# Fitting a nanobody to a DUF4136 helical surface

Oily side chains sit among charged ones on this helical surface, so a binder has to cover the former without stranding the latter away from water or a partner. The target is a DUF4136 domain-containing protein from Flavobacteriales, possibly one domain of it. All structures and binding outcomes here are computed, and none is measured.

Target sequence: MKAVHLIFISFLTLTACYQSKIDKYNSIIDRVTRVEINFKNTGKKIELDKNQVEIFKDILKRNIEPEIQRKFIADIQIDLYANENRIGFLTVTDKVTNPFVNFDSDDLNFGFQMTYEIGQYLNEKE

Starting nanobody: QVQLVETGGGLVQPGGSLRLSCTASGFTVSEYLMTWYRQAPGKQRELVAVIYALDGGTNYTDSVRGRFTISRDNTKNMVYLQMNSLKPEDTAVYYCNVLFSDSWGQGTQVTVSS

Computed backbone of the complex, before any changes:
Amino acid sequence: MKAVHLIFISFLTLTACYQSKIDKYNSIIDRVTRVEINFKNTGKKIELDKNQVEIFKDILKRNIEPEIQRKFIADIQIDLYANENRIGFLTVTDKVTNPFVNFDSDDLNFGFQMTYEIGQYLNEKE
Amino acid sequence: QVQLVETGGGLVQPGGSLRLSCTASGFTVSEYLMTWYRQAPGKQRELVAVIYALDGGTNYTDSVRGRFTISRDNTKNMVYLQMNSLKPEDTAVYYCNVLFSDSWGQGTQVTVSS
């Protein structure tokens, strides 16, 4: 097999893996019916109503670019529920120039740069 | 001072169309998540449509998807709601707002009736 064919095959498999991760993330977000936000610095806790949940789910799926998780002390934790069961959570640092988000669930974990939409939403709620 | 004024409502027959306008002052609409909500008599206010800051992506509640279109004109600092194929259940007072704001304007009445 020529080197060009191996490079092309490797690129296609990496692209498929990346899209599979985004598809799995979107599938988990689609199952969410309840969201709790905890602003750890102030102790403020918010439960989203039904309309807010649907918009926040759309916000969470926009422009996500998965990367390796970062270690930080979370300023905000966002718990994601399917009814009574927590199926994932987000931890956020928002006190820096480039805020970061870690997503964690039973079978998918990654980080991403906080999107403008998530940042604006959290700033409005804080 | 932030202000949002809704216009363009009226009486229309089923299957008809209306275009609602939202004039914003005191802030730039392209920098915020802008929304249309509606409230029918005896019901809670519900989200209808959203237009995202910067890239202008849109989303809709299922009952209006494919019939309503949210848009904006950044040079006029305005947001619009084009409503096509109107149904009697679309009868409501329509409000524009910044996403999750508690400050509401007077809204504009849309009545769909034969």
């Amino acid at each position: 097999m020529k080197a060009v064919h191996l490079i092309f095959i490797s690129f296609l498999t990496l692209t498929a893996c990346y899209q599979s991760k985004i598809d799995k993330y979107n599938s988990i977000i689609d199952r969410v019916t309840r969201v709790e936000i905890n602003f750890k610095n102030t102790g403020k806790k918010i439960e989203l109503d039904k309309n807010q949940v649907e918009i926040f789910k759309d916000i969470l799926k926009r422009n996500i670019e998965p990367e390796i998780q970062r270690k930080f002390i979370a300023d905000i934790q966002i718990d994601l529920y399917a009814n009574e069961n927590r199926i994932g959570f987000l931890t956020v640092t928002d006190k820096v120039t480039n805020p970061f988000v870690n997503f964690d669930s039973d079978d998918l974990n990654f980080g991403f740069q906080m999107t403008y939409e998530i940042g604006q939403y959290l700033n409005e709620k804080e | 001072q932030v202000q949002l004024v809704e216009t363009g409502g009226g009486l229309v027959q089923p299957g008809g169309s209306l275009r609602l306008s939202c004039t914003a002052s005191g802030f730039t609409v392209s920098e915020y998540l802008m929304t249309w909500y509606r409230q029918a008599p005896g019901k809670q206010r519900e989200l209808v449509a959203v237009i995202y800051a910067l890239d202008g992506g849109t989303n809709y509640t299922d009952s209006v998807r494919g019939r309503f279109t949210i848009s904006r004109d950044n040079t006029k600092n305005m947001v619009y709601l084009q409503m096509n194929s109107l149904k009697p259940e679309d009868t409501a007072v329509y409000y524009c707002n910044v996403l999750f704001s508690d400050s509401w304007g007077q809204g504009t009445q849309v009545t769909v009736s034969s």

Numbering runs sequentially along each chain, not by an antibody scheme. The starting design is the first working design, and each trial alters the current working design and is compared with it. Replacements are always in the binder.

## Trial 1

What happens with Y to M at position 52 and D to N at position 55, both in CDR2? Binder Y52 hydrogen-bonds to target D58 and rests against R62 and E117. Binder D55 forms a salt bridge with target R62, close to the like-charged E117.

Prediction: The pair ranks worse and is dropped. No reliable pose emerges, perhaps because a hydroxyl and a charge disappear together.

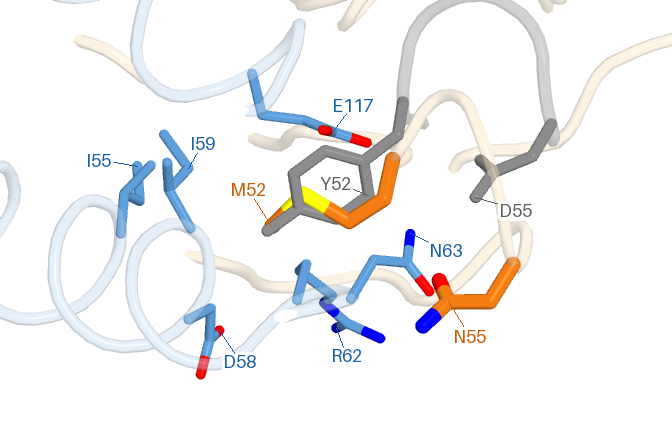
Replacements at 52 and 55 near target D58, R62 and E117, with old side chains gray, new ones orange and target residues blue. Each close-up shows one of several predicted models, with close polar atoms joined by dashes; the text follows the consensus of the predictions, so the two can differ.

## Trial 2

How does S to K at position 101 fare? This CDR3 serine has no consistent contact with the target.

Prediction: A large predicted gain makes this the working design. The lysine has no consistent partner either, so its own contacts do not explain the result. Elsewhere, binder L33 and T35 settle against target I55, and binder Y37 hydrogen-bonds to the target N51 backbone. Binder F100 leaves target Q52, I55 and Y121.

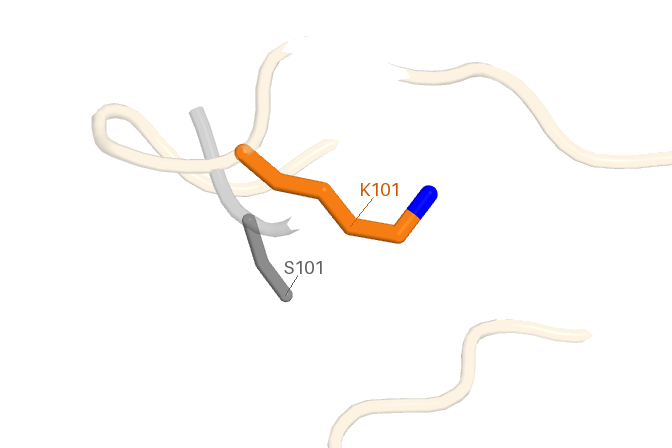
S to K at position 101, with no target residue near enough to draw.

## Trial 3

What follows from L to I at position 33 and D to I at position 102? In CDR1, L33 lies against target I55, I59 and E117. In CDR3, D102 hydrogen-bonds to target Q52 and pairs with K125.

Prediction: The variant comes out far behind, with no dependable pose. Isoleucine cannot supply aspartate's polar bonds, though altered branching at 33 may also matter.

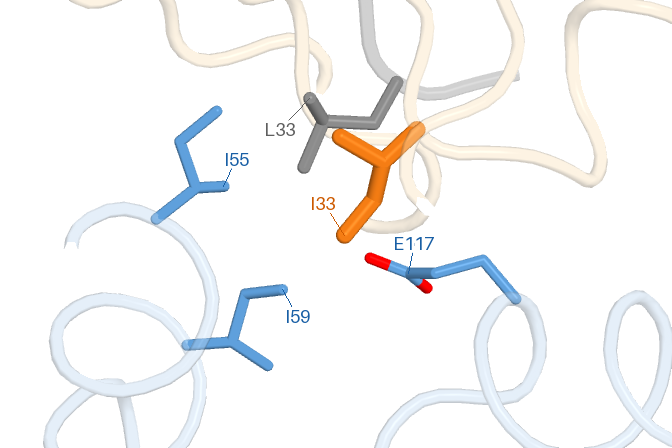
L to I at position 33, beside target I55, I59 and E117.

## Trial 4

What does D to W at position 55 do? The aspartate forms a salt bridge with target R62.

Prediction: This is a large predicted loss, and the binder's placement becomes uncertain. Losing the charge, adding a bulky ring, or both could be responsible.

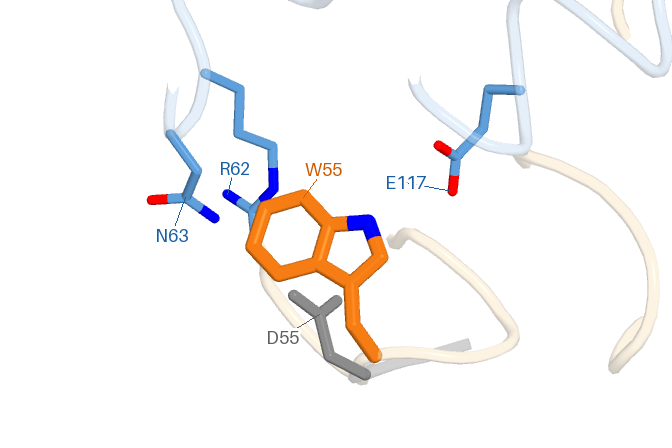
D to W at position 55, overlaid on the earlier pose near target R62, N63 and E117.

## Trial 5

How about L to Y at position 33 with Y to I at position 52? Binder L33 touches target I55, I59 and E117. Binder Y52 bonds to target D58 and touches R62 and E117.

Prediction: The pair ranks far worse and yields no trustworthy pose. Tyrosine may crowd the leucine's space, while isoleucine cannot hydrogen-bond through its side chain.

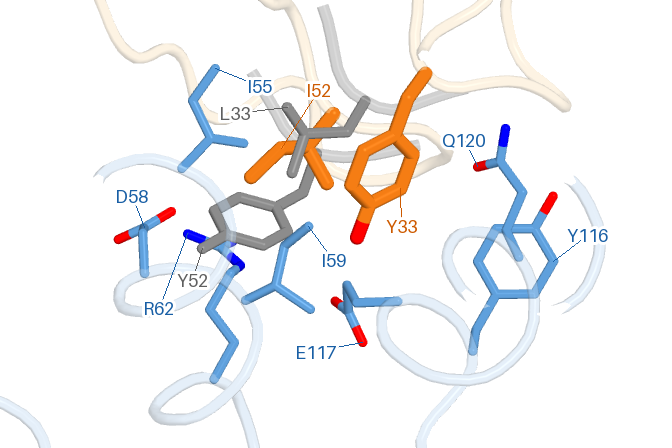
Replacements at 33 and 52 among target I55, D58, I59, R62 and E117.

## Trial 6

What comes of D to A at position 55 and G to F at position 57? In CDR2, D55 pairs with target R62, which G57 only grazes.

Prediction: Together they are predicted to be very harmful, leaving the pose unresolved. Alanine cannot form the salt bridge, and phenylalanine may restrict a loop that relies on glycine's flexibility.

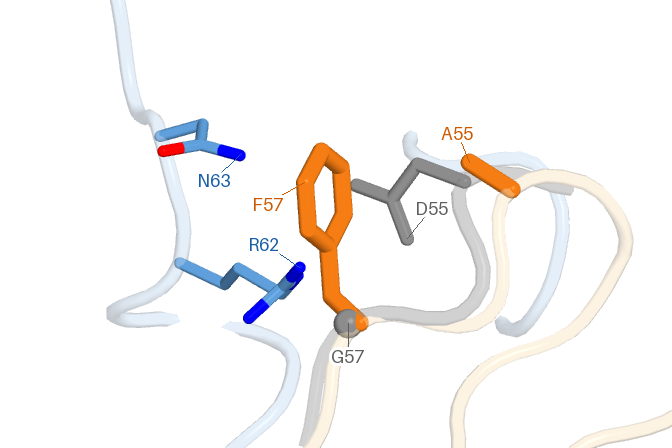
Replacements at 55 and 57, overlaid on the earlier pose beside target R62 and N63.

## Trial 7

How do Y to H at position 32 and N to D at position 59 perform? Y32, in CDR1, leans on target Q120. N59, in CDR2, hydrogen-bonds to target D58.

Prediction: The variant falls far behind, without a credible pose. An aspartate at 59 would probably repel target D58, although the smaller ring at 32 could contribute.

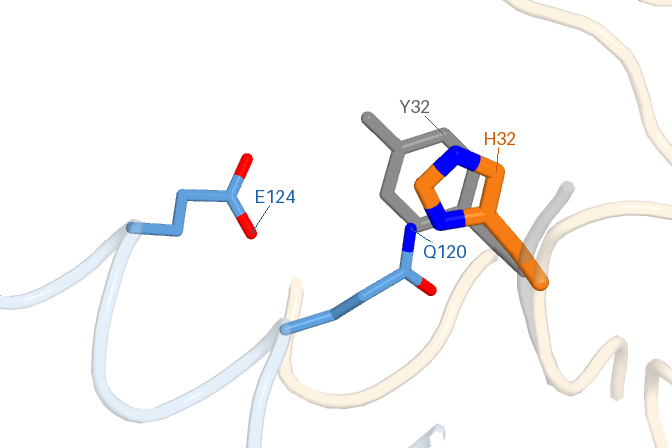
Y to H at position 32, near target Q120 and E124.

## Trial 8

What about E to N at position 31 and A to P at position 53? The backbone of E31, in CDR1, hydrogen-bonds to target Q120. A53, in CDR2, touches target Y116 and makes a backbone hydrogen bond to E117.

Prediction: The pair brings a large predicted loss. Binder N31 keeps its bond, and P53 still touches target Y116 but loses the bond to E117. The pose shifts, parting the binder's framework from contacts with target N51 and I55. Proline's lack of a backbone NH is a plausible cause, but it is not tested alone.

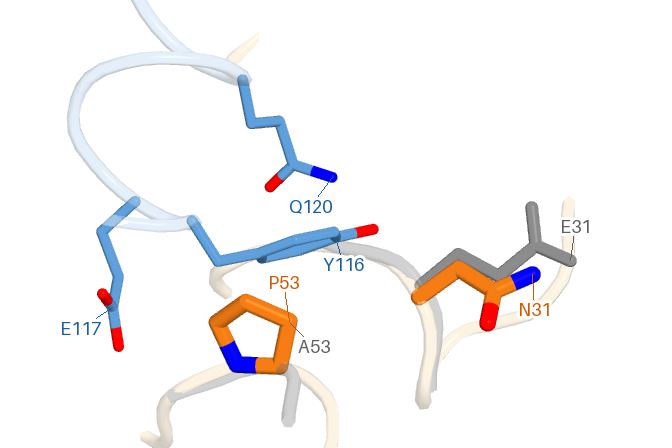
Replacements at 31 and 53 beside target Y116, E117 and Q120.

## Trial 9

What results from L to V at position 33 and N to G at position 59? Binder L33 contacts target I55, I59 and E117, and binder N59 bonds to target D58.

Prediction: This combination ranks much worse. Valine merely brushes target E117 and Q120, and glycine has no lasting contact. Binder F100 regains target Y121, while binder W104 leaves target N51. Both new residues seem too short to do their predecessors' work.

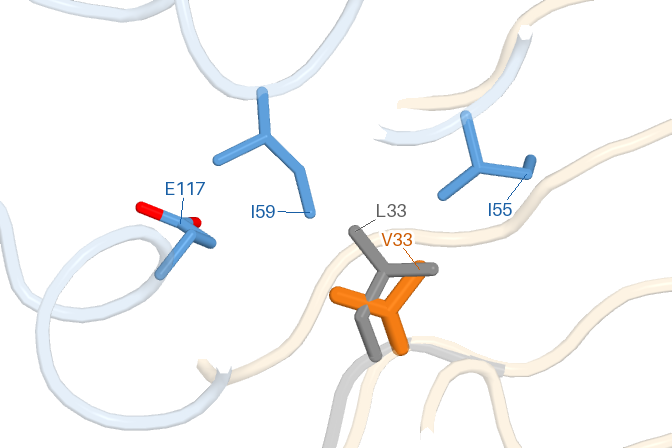
L to V at position 33, near target I55, I59 and E117.

## Trial 10

What is the effect of Y to F at position 52? The tyrosine hydrogen-bonds to target D58 and lies against R62 and E117.

Prediction: The replacement is predicted to be very harmful, and no convincing pose remains. Only the hydroxyl is removed, which suggests that its bond to target D58 helps anchor the binder.

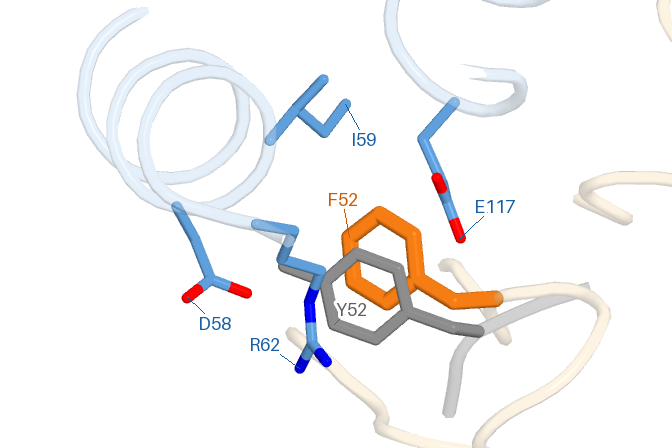
Y to F at position 52, beside target D58, I59, R62 and E117.

## Trial 11

How do N to Y at position 59 and F to E at position 100 fare? Binder N59 bonds to target D58, and F100, in CDR3, rests on target E124.

Prediction: The pair comes out ahead and joins the working design. Binder Y59 hydrogen-bonds to target E54 and lies across E54 and D58. Binder E100 contacts target Q52 and I55, hydrogen-bonds to Y121 and forms a salt bridge with K125.

Backbone bonds also appear from binder R45 and L47 to target N51, and from binder L33 to target Q120. Binder L33 and T35 leave target I55, and binder Y37 loses its bond. Both new side chains find polar partners, so either could account for the gain.

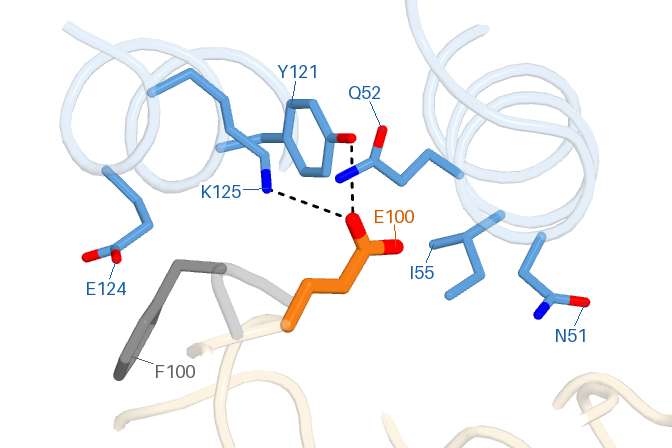
F to E at position 100, among target Q52, I55, Y121 and K125.

## Trial 12

What happens with Y to G at position 52 and Y to N at position 59? Binder Y52 bonds to target D58 and also touches I59, R62 and E117. Binder Y59 bonds to target E54 and covers D58.

Prediction: The variant ranks far worse, with no reliable pose. Asparagine serves at 59 in earlier working designs, so suspicion falls mainly on the glycine.

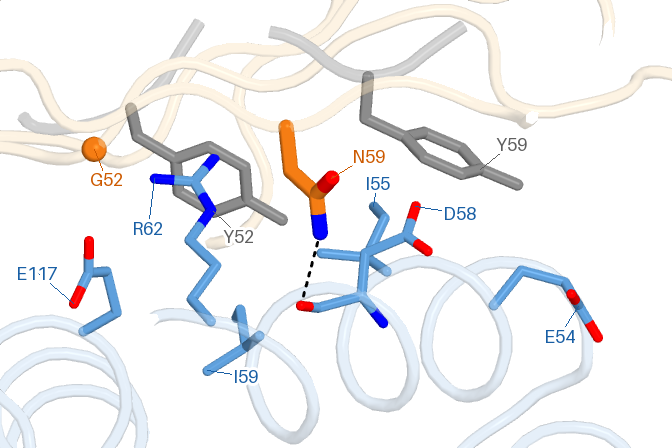
Replacements at 52 and 59 near target E54, D58, I59 and R62.

## Trial 13

What about D to S at position 55 and Y to K at position 59? Binder D55 pairs with target R62 near E117, while binder Y59 engages target E54 and D58.

Prediction: A large predicted loss follows, and the pose is uncertain. Lysine might suit the acidic patch, but any benefit appears outweighed by losing the ring, the salt bridge at 55, or both.

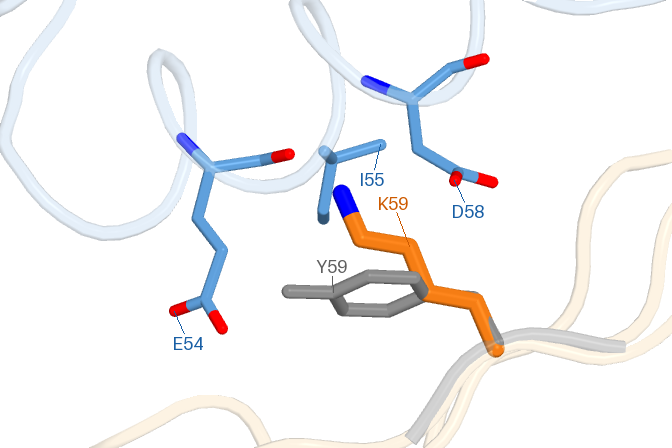
Y to K at position 59, overlaid on the earlier pose near target E54, I55 and D58.

## Trial 14

What does L to M at position 54 do? This CDR2 leucine sits against target Y116.

Prediction: It is predicted to be harmless, ranking about the same, and the working design keeps leucine. Methionine makes the same contact, so either nonpolar chain seems adequate.

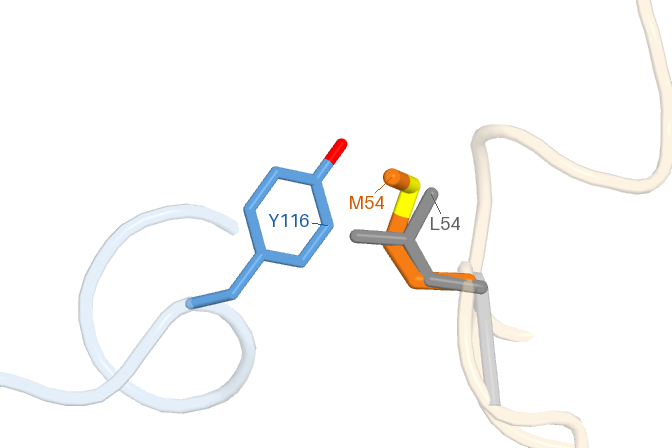
L to M at position 54, beside target Y116.

## Trial 15

How do G to R at position 57 and L to Y at position 99 perform? Binder G57 skims target R62, and L99, in CDR3, touches target Q120 and E124.

Prediction: The pair lands far behind, without a dependable pose. Arginine may repel target R62, and tyrosine may be too large at 99.

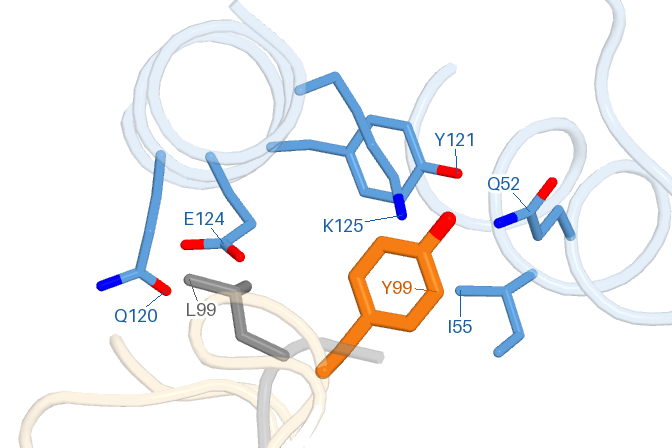
L to Y at position 99, overlaid on the earlier pose near target Q120, Y121 and E124.

## Trial 16

What follows from V to I at position 50 and Y to F at position 52? V50, in CDR2, touches target I55. Binder Y52 bonds to target D58 and contacts I59, R62 and E117.

Prediction: The variant ranks much worse, and its pose is unresolved. As trial 10 suggests, the missing hydroxyl could suffice, so little can be said about isoleucine.

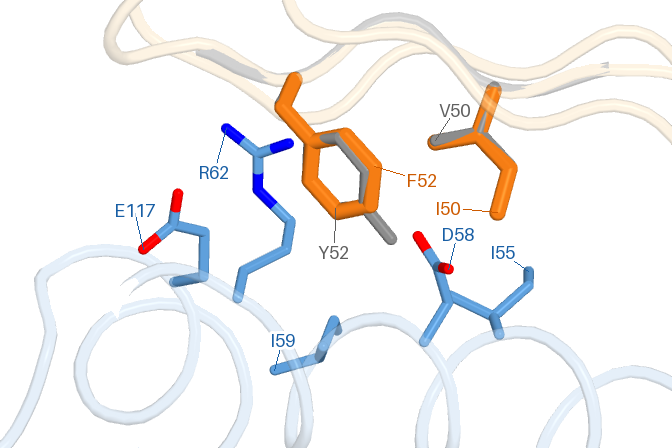
Replacements at 50 and 52, overlaid on the earlier pose near target I55, D58 and R62.

## Trial 17

What comes of Y to W at position 32 and V to F at position 50? Binder Y32 leans on target Q120, and binder V50 on target I55.

Prediction: The pair is predicted to be helpful and is carried forward. Binder W32 stays on target Q120, while binder F50 spans target I55 and D58. Binder Y52 trades its packing on target D58 for hydrogen bonds to the D58 and I59 backbone, and binder L99 reaches target Y121. Bonds from binder L33 to target Q120 and from binder T61 to target E54 disappear. The larger rings may fill the interface better, though their effects cannot be separated.

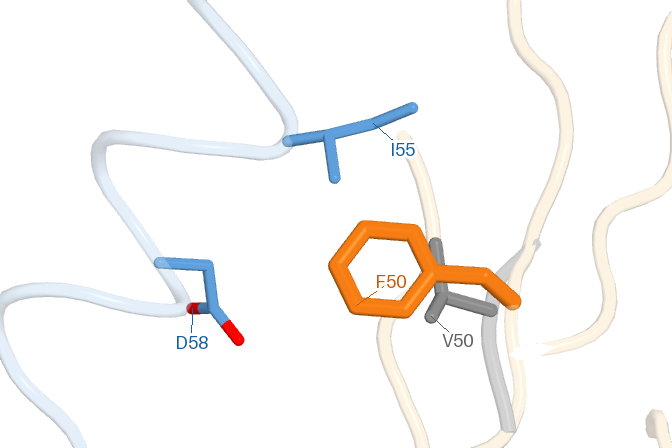
V to F at position 50, beside target I55 and D58.

## Trial 18

How about E to N at position 31 with Y to F at position 52? Binder E31 makes backbone bonds to target Y116 and Q120. Binder Y52 bonds to target D58 and the D58 and I59 backbone, and touches I59, R62 and E117.

Prediction: This is a large predicted loss. The binder adopts a different pose, with N31 lacking a steady contact and F52 lying against target Y116, Q120, Y121 and E124. The missing hydroxyl is again a likely cause.

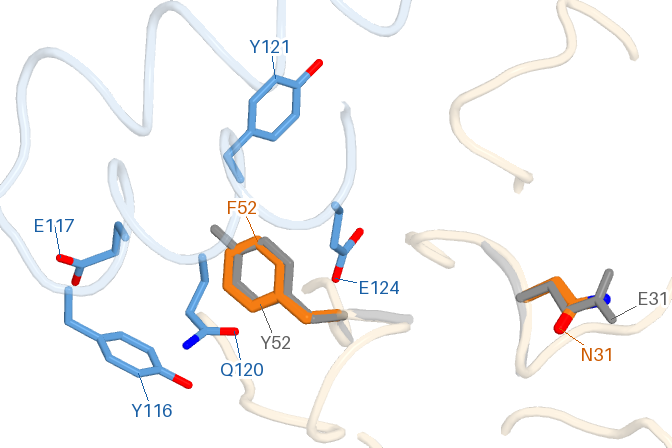
Replacements at 31 and 52, with the earlier binder overlaid on the variant's pose near target Y116, Q120, Y121 and E124.

## What this target wants

The best design comes from trial 17 and carries W32, F50, Y59, E100 and K101. It ranks far better than the start, with a confidently predicted interface.

Final nanobody: QVQLVETGGGLVQPGGSLRLSCTASGFTVSEWLMTWYRQAPGKQRELVAFIYALDGGTYYTDSVRGRFTISRDNTKNMVYLQMNSLKPEDTAVYYCNVLEKDSWGQGTQVTVSS

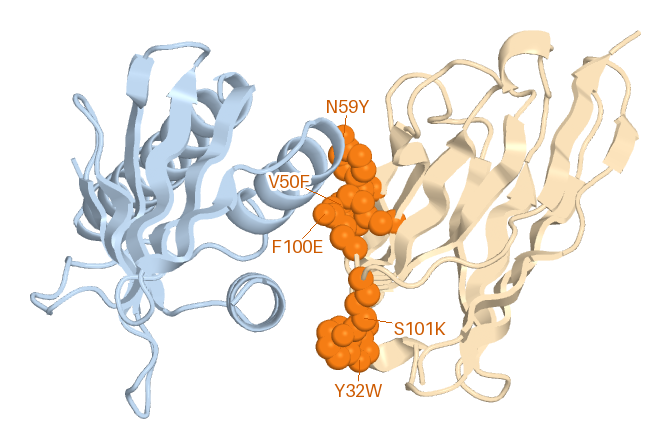
The final complex, with the target pale blue, the binder pale orange and side chains that differ from the start as orange spheres.

In CDR2, the predictions favor tyrosine at 52, bonding to target D58, and aspartate at 55, paired with target R62. Every variant that replaces either ranks worse. Nonpolar cover comes from binder L33 on target I59, F50 on target I55, and A53 with leucine or methionine at 54 on target Y116. Binder E31 and the framework's R45 and L47 add backbone bonds.

In CDR3, lysine at 101 gives the only isolated predicted gain and, in the final model, forms a salt bridge with target E124. Binder E100 now bonds to target Q52, and binder L99 touches target Q120, Y121 and E124. Aromatic rings at 32 and 59 suit target Q120 and E54 respectively, although support for W32, F50, Y59 and E100 comes only from paired replacements.

Above all, the predictions favor keeping the hydroxyl at 52 and the aspartate at 55. With less certainty, they argue against reshaping L33, enlarging G57 or L99, removing the acid at 102, or placing proline at 53 or an acid at 59.